A nanobody against an Rpn family nuclease from Blautia

A leucine sits on a helix near the end of the target, an Rpn family recombination-promoting nuclease/putative transposase from Blautia, and side chains from all three binding loops of our starting nanobody gather around it. Every structure and binding outcome here is computed, and none has been measured.

The target sequence: MGVKDDIITPFFEDPNVFCDFMNGAVFGGKQILRPEHLEQLPRELIMQLPWEAEGRQDQRTYTLVRDTVKQAYFNTMYAVFICENQSEVHYGMPVRMLLYDSVQYGDQLKKKRKDNKKAKNLKSSAEFLSGIHKGELLTPVVSVVFYYGDSPWDGPLSLEEMICLPDDAAELKEYLPRYKVHLVDPKNTDPGKFPGDWRLILETLSCGNHKKDLIQYIKNHERELEGLSAKASRALLTMLGNDMKRK

The starting nanobody: QVQLVESGGGLVQAGGSLRLSCAASGRTPKPYQMGWFRQAPGKERESVAAINVFSDRTHYADSVKGRFTISRDNSKNTVYLQMNSLKPEDTAVYYCAASYQFRRELNEGDAYWGQGTQVTVSS

This is the structural model for those sequences.
């Protein structure tokens, strides 16, 4: 929590930094998102599971905290963009991200139900039951995981690959939800897709846990690295600190 | 944000030795470089020695080469300046400095500073 919360989270909260990251990660380097069109959204989500609410609600209410949540306007629509920063591999990441996205969509539904009730514009029994108009659409939620650990990401990147399907029950496959984690791992990412300071950050981090390669990269690119903003330099050093914990 | 605390200064006769220490602390990443500057009365602050935290590459001012040695311990958050064969002209306030910028040299303009420790070399 400490250094990550003090350095990396504020780095991503900078609209220029976030915009450059998402244009690289989601839009292949095209300049689709613009910093002036980003709005910060709340990081804290409250998850209240139905089976846990019916007798232990206060004890089973979970607060989920996402690292950076921004709403963007582009191409005549809004979308919610979320970055989760990871210093270590999480073997349950597909489930974790699905839960986060589900709560984000749940909040959209909650707001729509509240607005429709206030406006008294629900008419059919189905609309009264759901609180939602027929054909009502939600704002897209796009979640990206930035992994800056020095080891290769060896965890699952989809819900499907976490699910045990017995050989004699192949029919179950059609009933399983599909969910994919969108991972930016410097060791597997083309840094050329990322504008601004991100190219140098990703190239430096791509050395992973190979200390000699990291030192050599830094020596060879000192003039370029000198050009990093002060915030980018501190963030990069923070991300590299996981490699440098020992003496 | 980083806090730097120097120790080890004092009074010593010419030809003697001192060892300065600088401990870094705070909720902050490791610096890219750490080192020492000094300022004598009436003079500009000058670089003395620096060490790169990643490569352990060192750099020394010409006036101290061969007499002073900068090093890091296994804790990685402390640097030392071993000062041997001290001369009266080494008398100064010695400041620990740290930088988070990826520069070849420890740059005064982007450094964080300790409070300083007095070194006095009597003739």
């Amino acid at each position: 929590m400490g250094v990550k919360d003090d350095i990396i989270t504020p780095f991503f909260e900078d609209p220029n930094v976030f915009c450059d990251f998402m244009n690289g990660a989601v839009f292949g380097g095209k300049q689709i998102l613009r910093p002036e069109h980003l709005e910060q959204l709340p990081r804290e989500l409250i998850m209240q599971l139905p089976w846990e609410a019916e007798g232990r609600q206060d004890q089973r209410t979970y607060t989920l905290v996402r690292d950076t949540v921004k709403q963007a306007y582009f191409n005549t629509m809004y979308a919610v963009f979320i970055c989760e920063n990871q210093s270590e591999v999480h073997y349950g990441m597909p489930v974790r991200m699905l839960l986060y996205d589900s709560v984000q969509y749940g909040d959209q539904l909650k707001k729509k139900r509240k607005d429709n009730k206030k406006a008294k514009n629900l008419k059919s029994s189905a609309e009264f039951l759901s609180g939602i108009h027929k054909g009502e659409l939600l704002t897209p939620v796009v979640s990206v995981v930035f992994y800056y650990g020095d080891s290769p990401w060896d965890g699952p990147l989809s819900l499907e690959e976490m699910i045990c399907l017995p050989d004699d029950a192949a029919e179950l496959k059609e009933y399983l939800p599909r969910y994919k984690v969108h991972l930016v791992d410097p060791k597997n990412t083309d840094p050329g897709k990322f504008p601004g300071d991100w190219r140098l950050i990703l190239e430096t981090l791509s050395c992973g846990n190979h200390k000699k390669d990291l030192i050599q990269y830094i020596k060879n690119h000192e003039r370029e690295l000198e050009g990093l903003s002060a915030k980018a330099s501190r963030a990069l050093l923070t991300m590299l600190g996981n490699d440098m914990k020992r003496k | 944000q980083v806090q730097l605390v120097e120790s080890g200064g004092g009074l010593v006769q010419a030809g003697g030795s001192l060892r300065l220490s600088c401990a870094a602390s705070g909720r902050t990443p490791k610096p890219y470089q750490m080192g020492w500057f000094r300022q004598a009365p009436g003079k500009e602050r000058e670089s003395v020695a620096a060490i790169n935290v990643f490569s352990d590459r060192t750099h020394y001012a010409d006036s101290v080469k061969g007499r002073f040695t900068i090093s890091r311990d296994n804790s990685k958050n402390t640097v030392y300046l071993q000062m041997n064969s001290l001369k009266p002209e080494d008398t100064a306030v010695y400041y620990c400095a740290a930088s988070y910028q990826f520069r070849r040299e420890l740059n005064e303009g982007d450094a964080y500073w300790g409070q300083g420790t007095q070194v006095t070399v009597s003739s």

Numbering runs sequentially along each chain, with no antibody scheme. That leucine is the target's Leu237, met by the binder's Pro29 and Tyr32 in CDR1, Phe54 in CDR2, and Tyr100 and Phe102 in CDR3. Each step mutates the parent sequence, the best binder so far, and is compared with it.

What happens if we change Arg57 to Lys and Phe102 to Asn?

Prediction: The variant comes out far behind, with no reliable placement on the target. Arg57 forms a salt bridge with target Glu222, while Phe102 nestles among target Leu225, Leu228, Leu236 and Leu237. Lysine keeps the charge, so a small polar asparagine among leucines is the likelier culprit, though the pairing leaves this open.

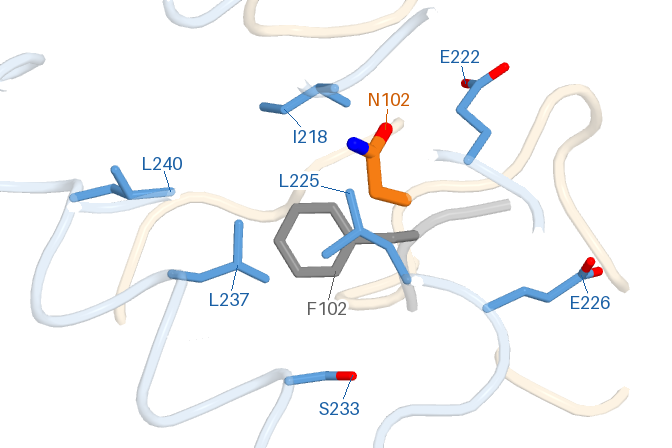
Phe102 to Asn near target Leu225 and Leu237, with the old side chain gray, the new one orange and target residues blue. Each close-up shows one of several predicted models, with close polar atoms joined by dashes; the text goes by what most predictions agree on, which may be fewer bonds.

How about Pro29 to Asn with Arg103 to Tyr?

Prediction: Computed affinity falls sharply, and no clear binding mode emerges. In the parent, Pro29 rests against target Ile7, Leu237 and Thr238, whereas Arg103 only grazes target Glu226. Losing proline may cost both nonpolar contact and loop stiffness, but either mutation could be responsible.

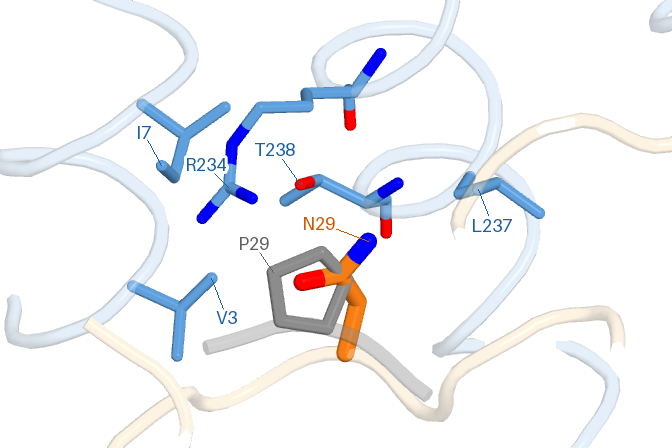
Pro29 to Asn near target Ile7, Leu237 and Thr238.

What do Phe54 to Tyr and Tyr100 to Asn do together?

Prediction: We expect a much weaker binder, whose position is uncertain. Phe54 lies against target Leu237, Leu240 and Met244, where an added hydroxyl may lack a partner. Tyr100 covers target Arg234 and Leu237, a surface that asparagine is probably too small to span.

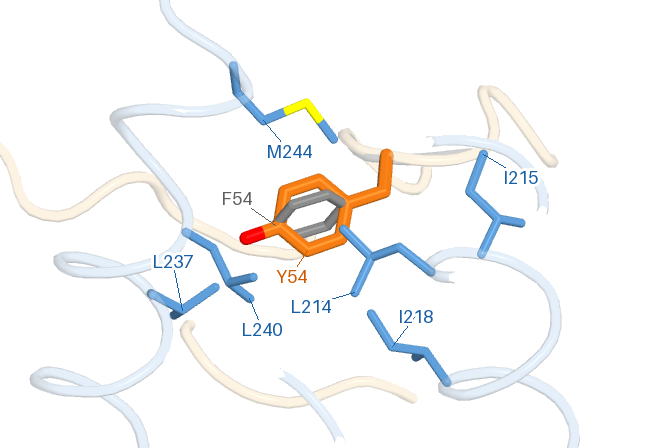
Phe54 to Tyr near target Leu237, Leu240 and Met244.

What follows from Arg103 to Ser alone?

Prediction: Computed affinity rises. Where arginine brushes target Glu226, serine sits snugly against it, and the binder's Phe102 gains a backbone hydrogen bond to the same glutamate. The smaller side chain seems to let CDR3 settle closer. Ser103 joins the parent sequence.

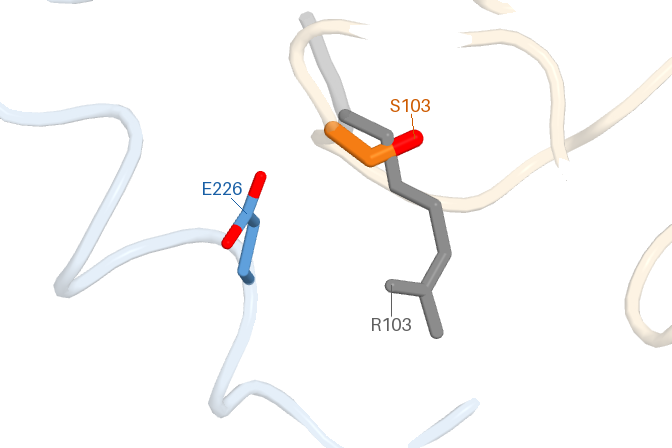
Arg103 to Ser beside target Glu226.

Within CDR1, what comes of Lys30 to Ile and Tyr32 to Asn?

Prediction: The pair is computed to be strongly unfavorable. Tyr32 now leans on target Ile218 and hydrogen bonds to Glu222, but asparagine only skims Leu237. Position 30 trades a backbone hydrogen bond with target Asn242 for contact with Gly241 and Met244. The binder shifts, and its Arg27 loses a salt bridge to target Asp6.

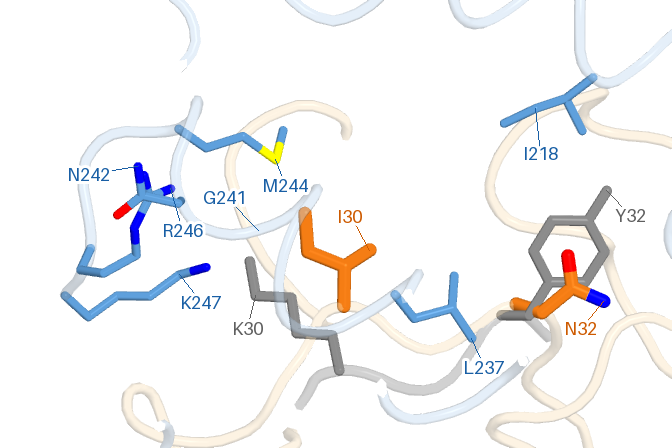
Lys30 to Ile and Tyr32 to Asn near target Ile218, Leu237, Asn242 and Met244.

In CDR3, what about Tyr100 to Gly with Phe102 to Tyr?

Prediction: This comes out well behind, without a dependable pose. Glycine removes the ring covering target Arg234 and Leu237, and tyrosine brings a hydroxyl into Phe102's leucine pocket. Either could plausibly unseat the loop.

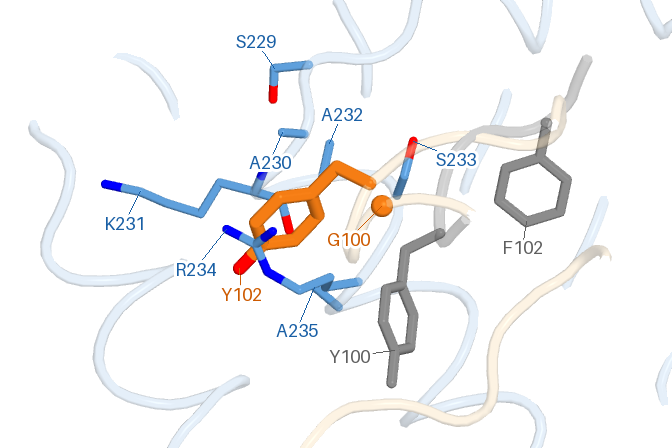
Tyr100 to Gly and Phe102 to Tyr near target Ala230, Ser233 and Arg234.

Suppose we take Ser103 to Ala and Glu105 to Leu?

Prediction: Computed affinity drops steeply, and the docking is unresolved. Ser103 touches target Glu226, so its hydroxyl may matter, while Glu105 has no lasting target contact. The contacts do little to explain so large a loss.

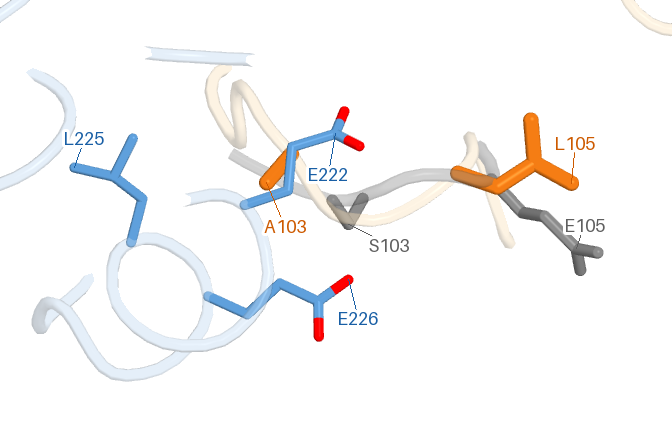
Ser103 to Ala and Glu105 to Leu near target Glu222, Leu225 and Glu226.

What does Arg104 to Gln do by itself?

Prediction: It is computed to be highly unfavorable, leaving no trustworthy complex. Arg104 makes a salt bridge with target Glu222 and a backbone hydrogen bond to Glu226, despite lying near the positive Arg223. Glutamine cannot form that salt bridge, which may contribute.

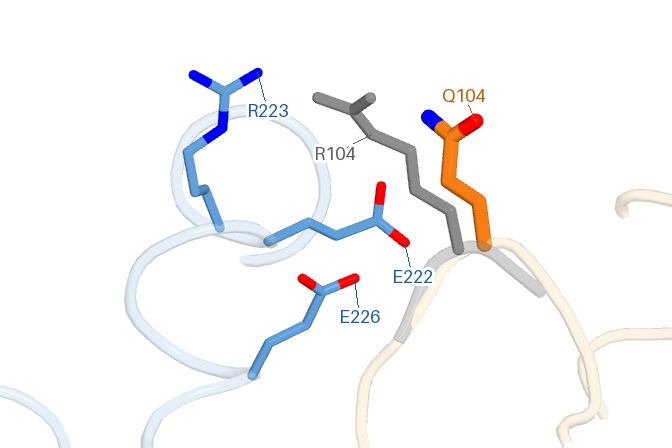
Arg104 to Gln near target Glu222, Arg223 and Glu226.

And Lys30 to Ile with Arg104 to Pro?

Prediction: The variant comes out about level, and the parent stays. Proline gives up target Glu222 and rests on Glu226, so that salt bridge is dispensable here, and charge alone cannot explain the glutamine result. Ile30 again reaches target Gly241 and Met244, and Arg27 again loses target Asp6. This casts suspicion on Tyr32 to Asn in the earlier pairing, without proving the case.

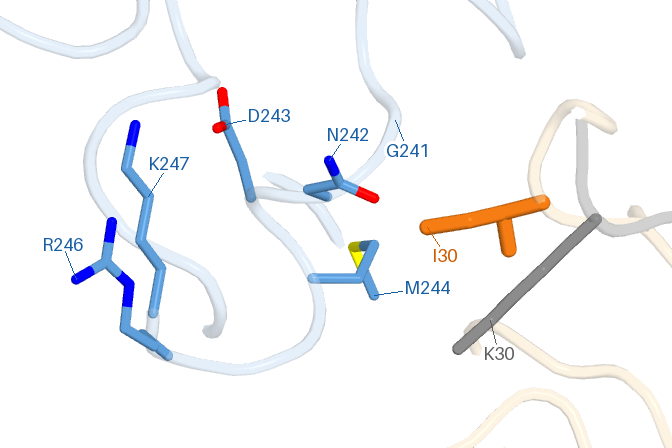
Lys30 to Ile near target Gly241, Asn242 and Met244.

Where do Pro29 to His and Arg104 to Trp take us?

Prediction: The design falls far behind and finds no convincing orientation. Histidine may crowd proline's seat on target Ile7, Leu237 and Thr238, while tryptophan puts a bulky ring where arginine meets target Glu222 and Glu226. Their effects cannot be separated.

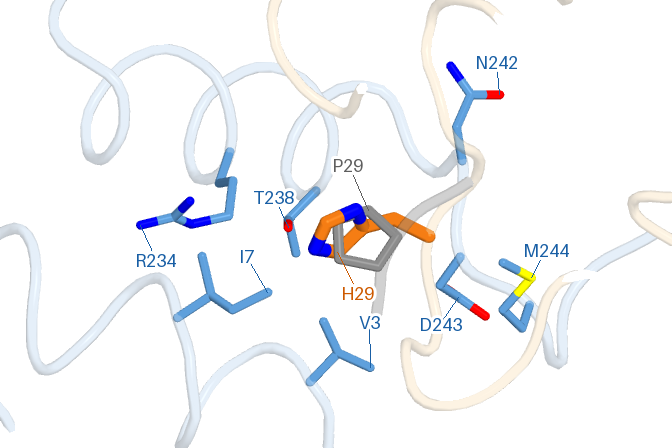
Pro29 to His near target Ile7 and Thr238.

What if Lys30 to Ile is paired with Phe54 to Leu?

Prediction: We expect a stronger binder. Ile30 leaves target Asn242 for Met244 and Lys245. Phe54 reaches target Leu214, Ile218, Leu237 and Leu240 in the parent, whereas leucine fits against Lys211, Leu214, Ile215 and Met244, adding a backbone hydrogen bond to Lys211. The binder's Val53 and Ser55 gain contacts too, though Tyr32 loses target Ile218. Branched nonpolar side chains appear to suit this greasy patch. The credit is shared, and both mutations enter the parent sequence.

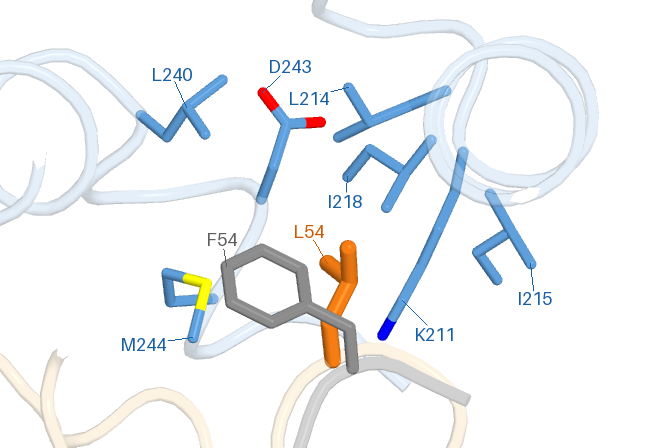
Phe54 to Leu among target Lys211, Leu214, Ile215 and Met244.

How does Leu54 to Lys fare?

Prediction: Computed affinity falls a long way, and the binder has no settled position. Lysine would carry a charge into leucine's place against target Leu214, Ile215 and Met244, close to the positive Lys211. Burial of that charge and repulsion are both plausible costs.

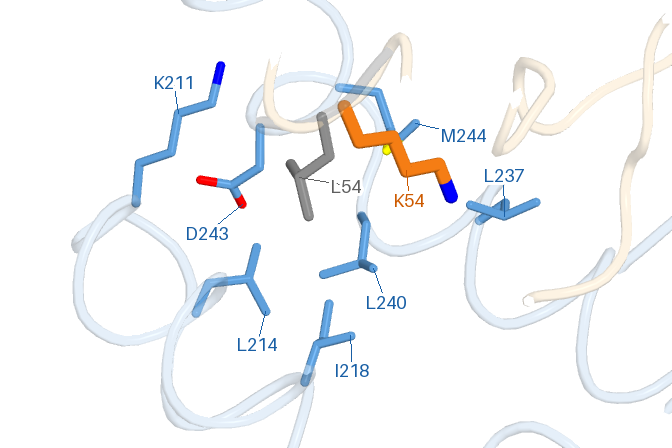
Leu54 to Lys near target Lys211, Leu214 and Met244.

What is the effect of Tyr32 to Lys with Tyr112 to Leu?

Prediction: The pair is computed to be very unfavorable, with no credible pose. Tyr32 lies on target Leu237, a poor partner for a charge, while Tyr112 in CDR3 now only brushes target Arg234. That points toward position 32, though neither mutation is tested alone.

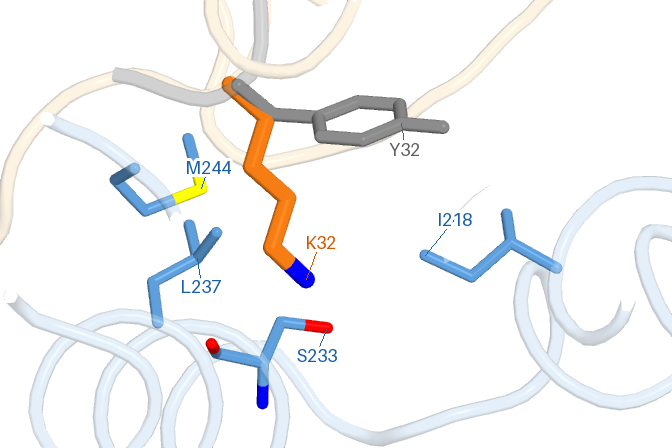
Tyr32 to Lys near target Ile218 and Leu237.

What about Arg27 to Tyr, in CDR1?

Prediction: A much weaker binder is expected. Arginine's salt bridge with target Asp6 goes, and tyrosine finds no steady partner. The binder's Thr28 and Phe102 gain contacts, but Pro29 loses target Ile7 and Ile30 loses Met244 and Lys245. Since an earlier variant stays level without this salt bridge, the wider disturbance of CDR1 may matter as well.

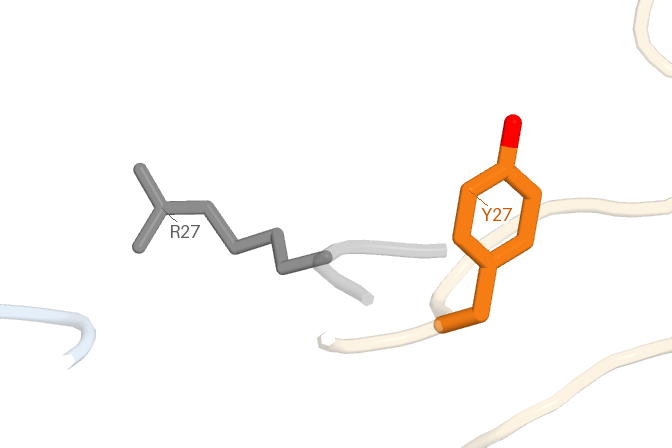
Arg27 to Tyr, with no target residue close enough to be drawn.

What results from Ile30 to Asp and Phe102 to Tyr?

Prediction: The variant trails by a wide margin and cannot be placed with confidence. Aspartate puts a charge where isoleucine meets target Met244 and Lys245, and tyrosine again brings a hydroxyl toward target Leu225, Leu236 and Leu237. Both reduce nonpolar character, and either might explain the loss.

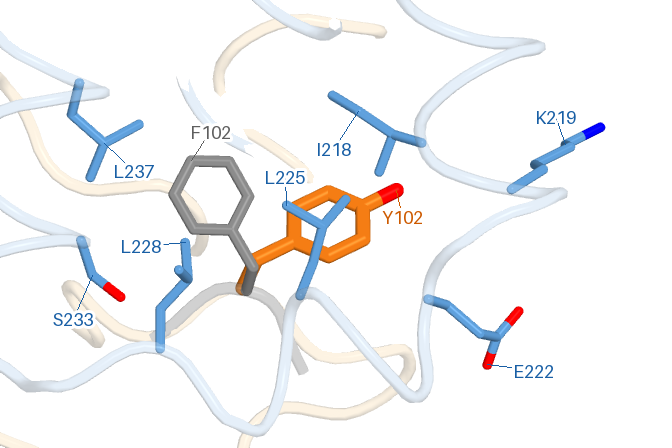
Phe102 to Tyr near target Leu225, Ser233 and Leu237.

How does Pro31 to Trp compare, also in CDR1?

Prediction: Computed affinity is essentially unchanged, so the parent stays. Proline grazes target Met244, and tryptophan only grazes Met244 and Leu237. The binder's Ile30 and Tyr100 gain contacts, while Pro29 loses target Ile7, Leu237 and Thr238, changes that may cancel.

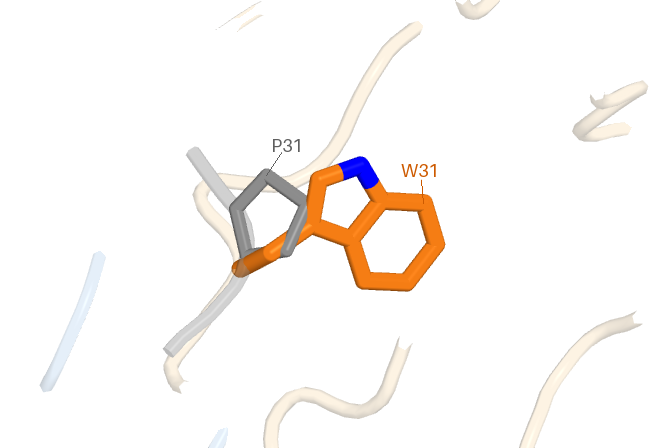
Pro31 to Trp, with no target residue close enough to be drawn.

The best design therefore carries Lys30 to Ile, Phe54 to Leu and Arg103 to Ser. It comes out far ahead of the start in the prediction, with moderate confidence in its modelled interface.

Its sequence: QVQLVESGGGLVQAGGSLRLSCAASGRTPIPYQMGWFRQAPGKERESVAAINVLSDRTHYADSVKGRFTISRDNSKNTVYLQMNSLKPEDTAVYYCAASYQFSRELNEGDAYWGQGTQVTVSS

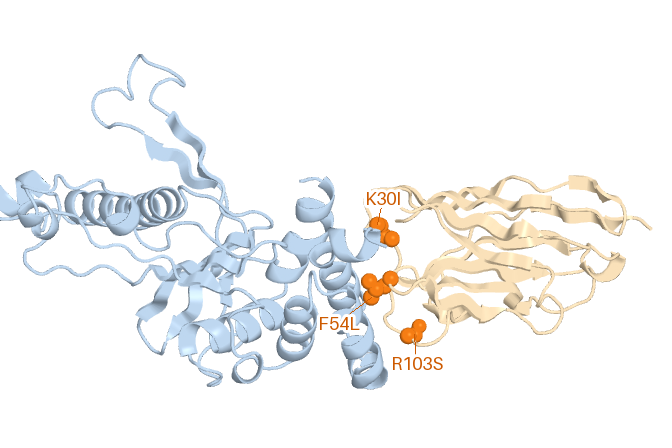
The final complex, with the target pale blue, the binder pale orange and the mutated side chains as orange spheres.

What does this target want from a binder? The predictions favor nonpolar coverage of its helices: Phe102 among target Leu225, Leu236 and Leu237, with Pro29, Tyr32 and Tyr100 also closing around Leu237. They favor branched nonpolar side chains at binder positions 30 and 54, which both reach target Met244, with Leu54 extending to Leu214 and Ile215. At the edges, they favor a small serine at 103 against target Glu226, Arg27 paired with Asp6, and Arg104 beside Glu222, although proline there is tolerated alongside Ile30.

The clearest things to avoid are lysine at 54, tyrosine at 27 and glutamine at 104, each computed to be unfavorable alone. The predictions also discourage replacing the rings at 29, 32, 100 and 102, or adding a hydroxyl at 102, but that evidence comes entirely from paired mutations.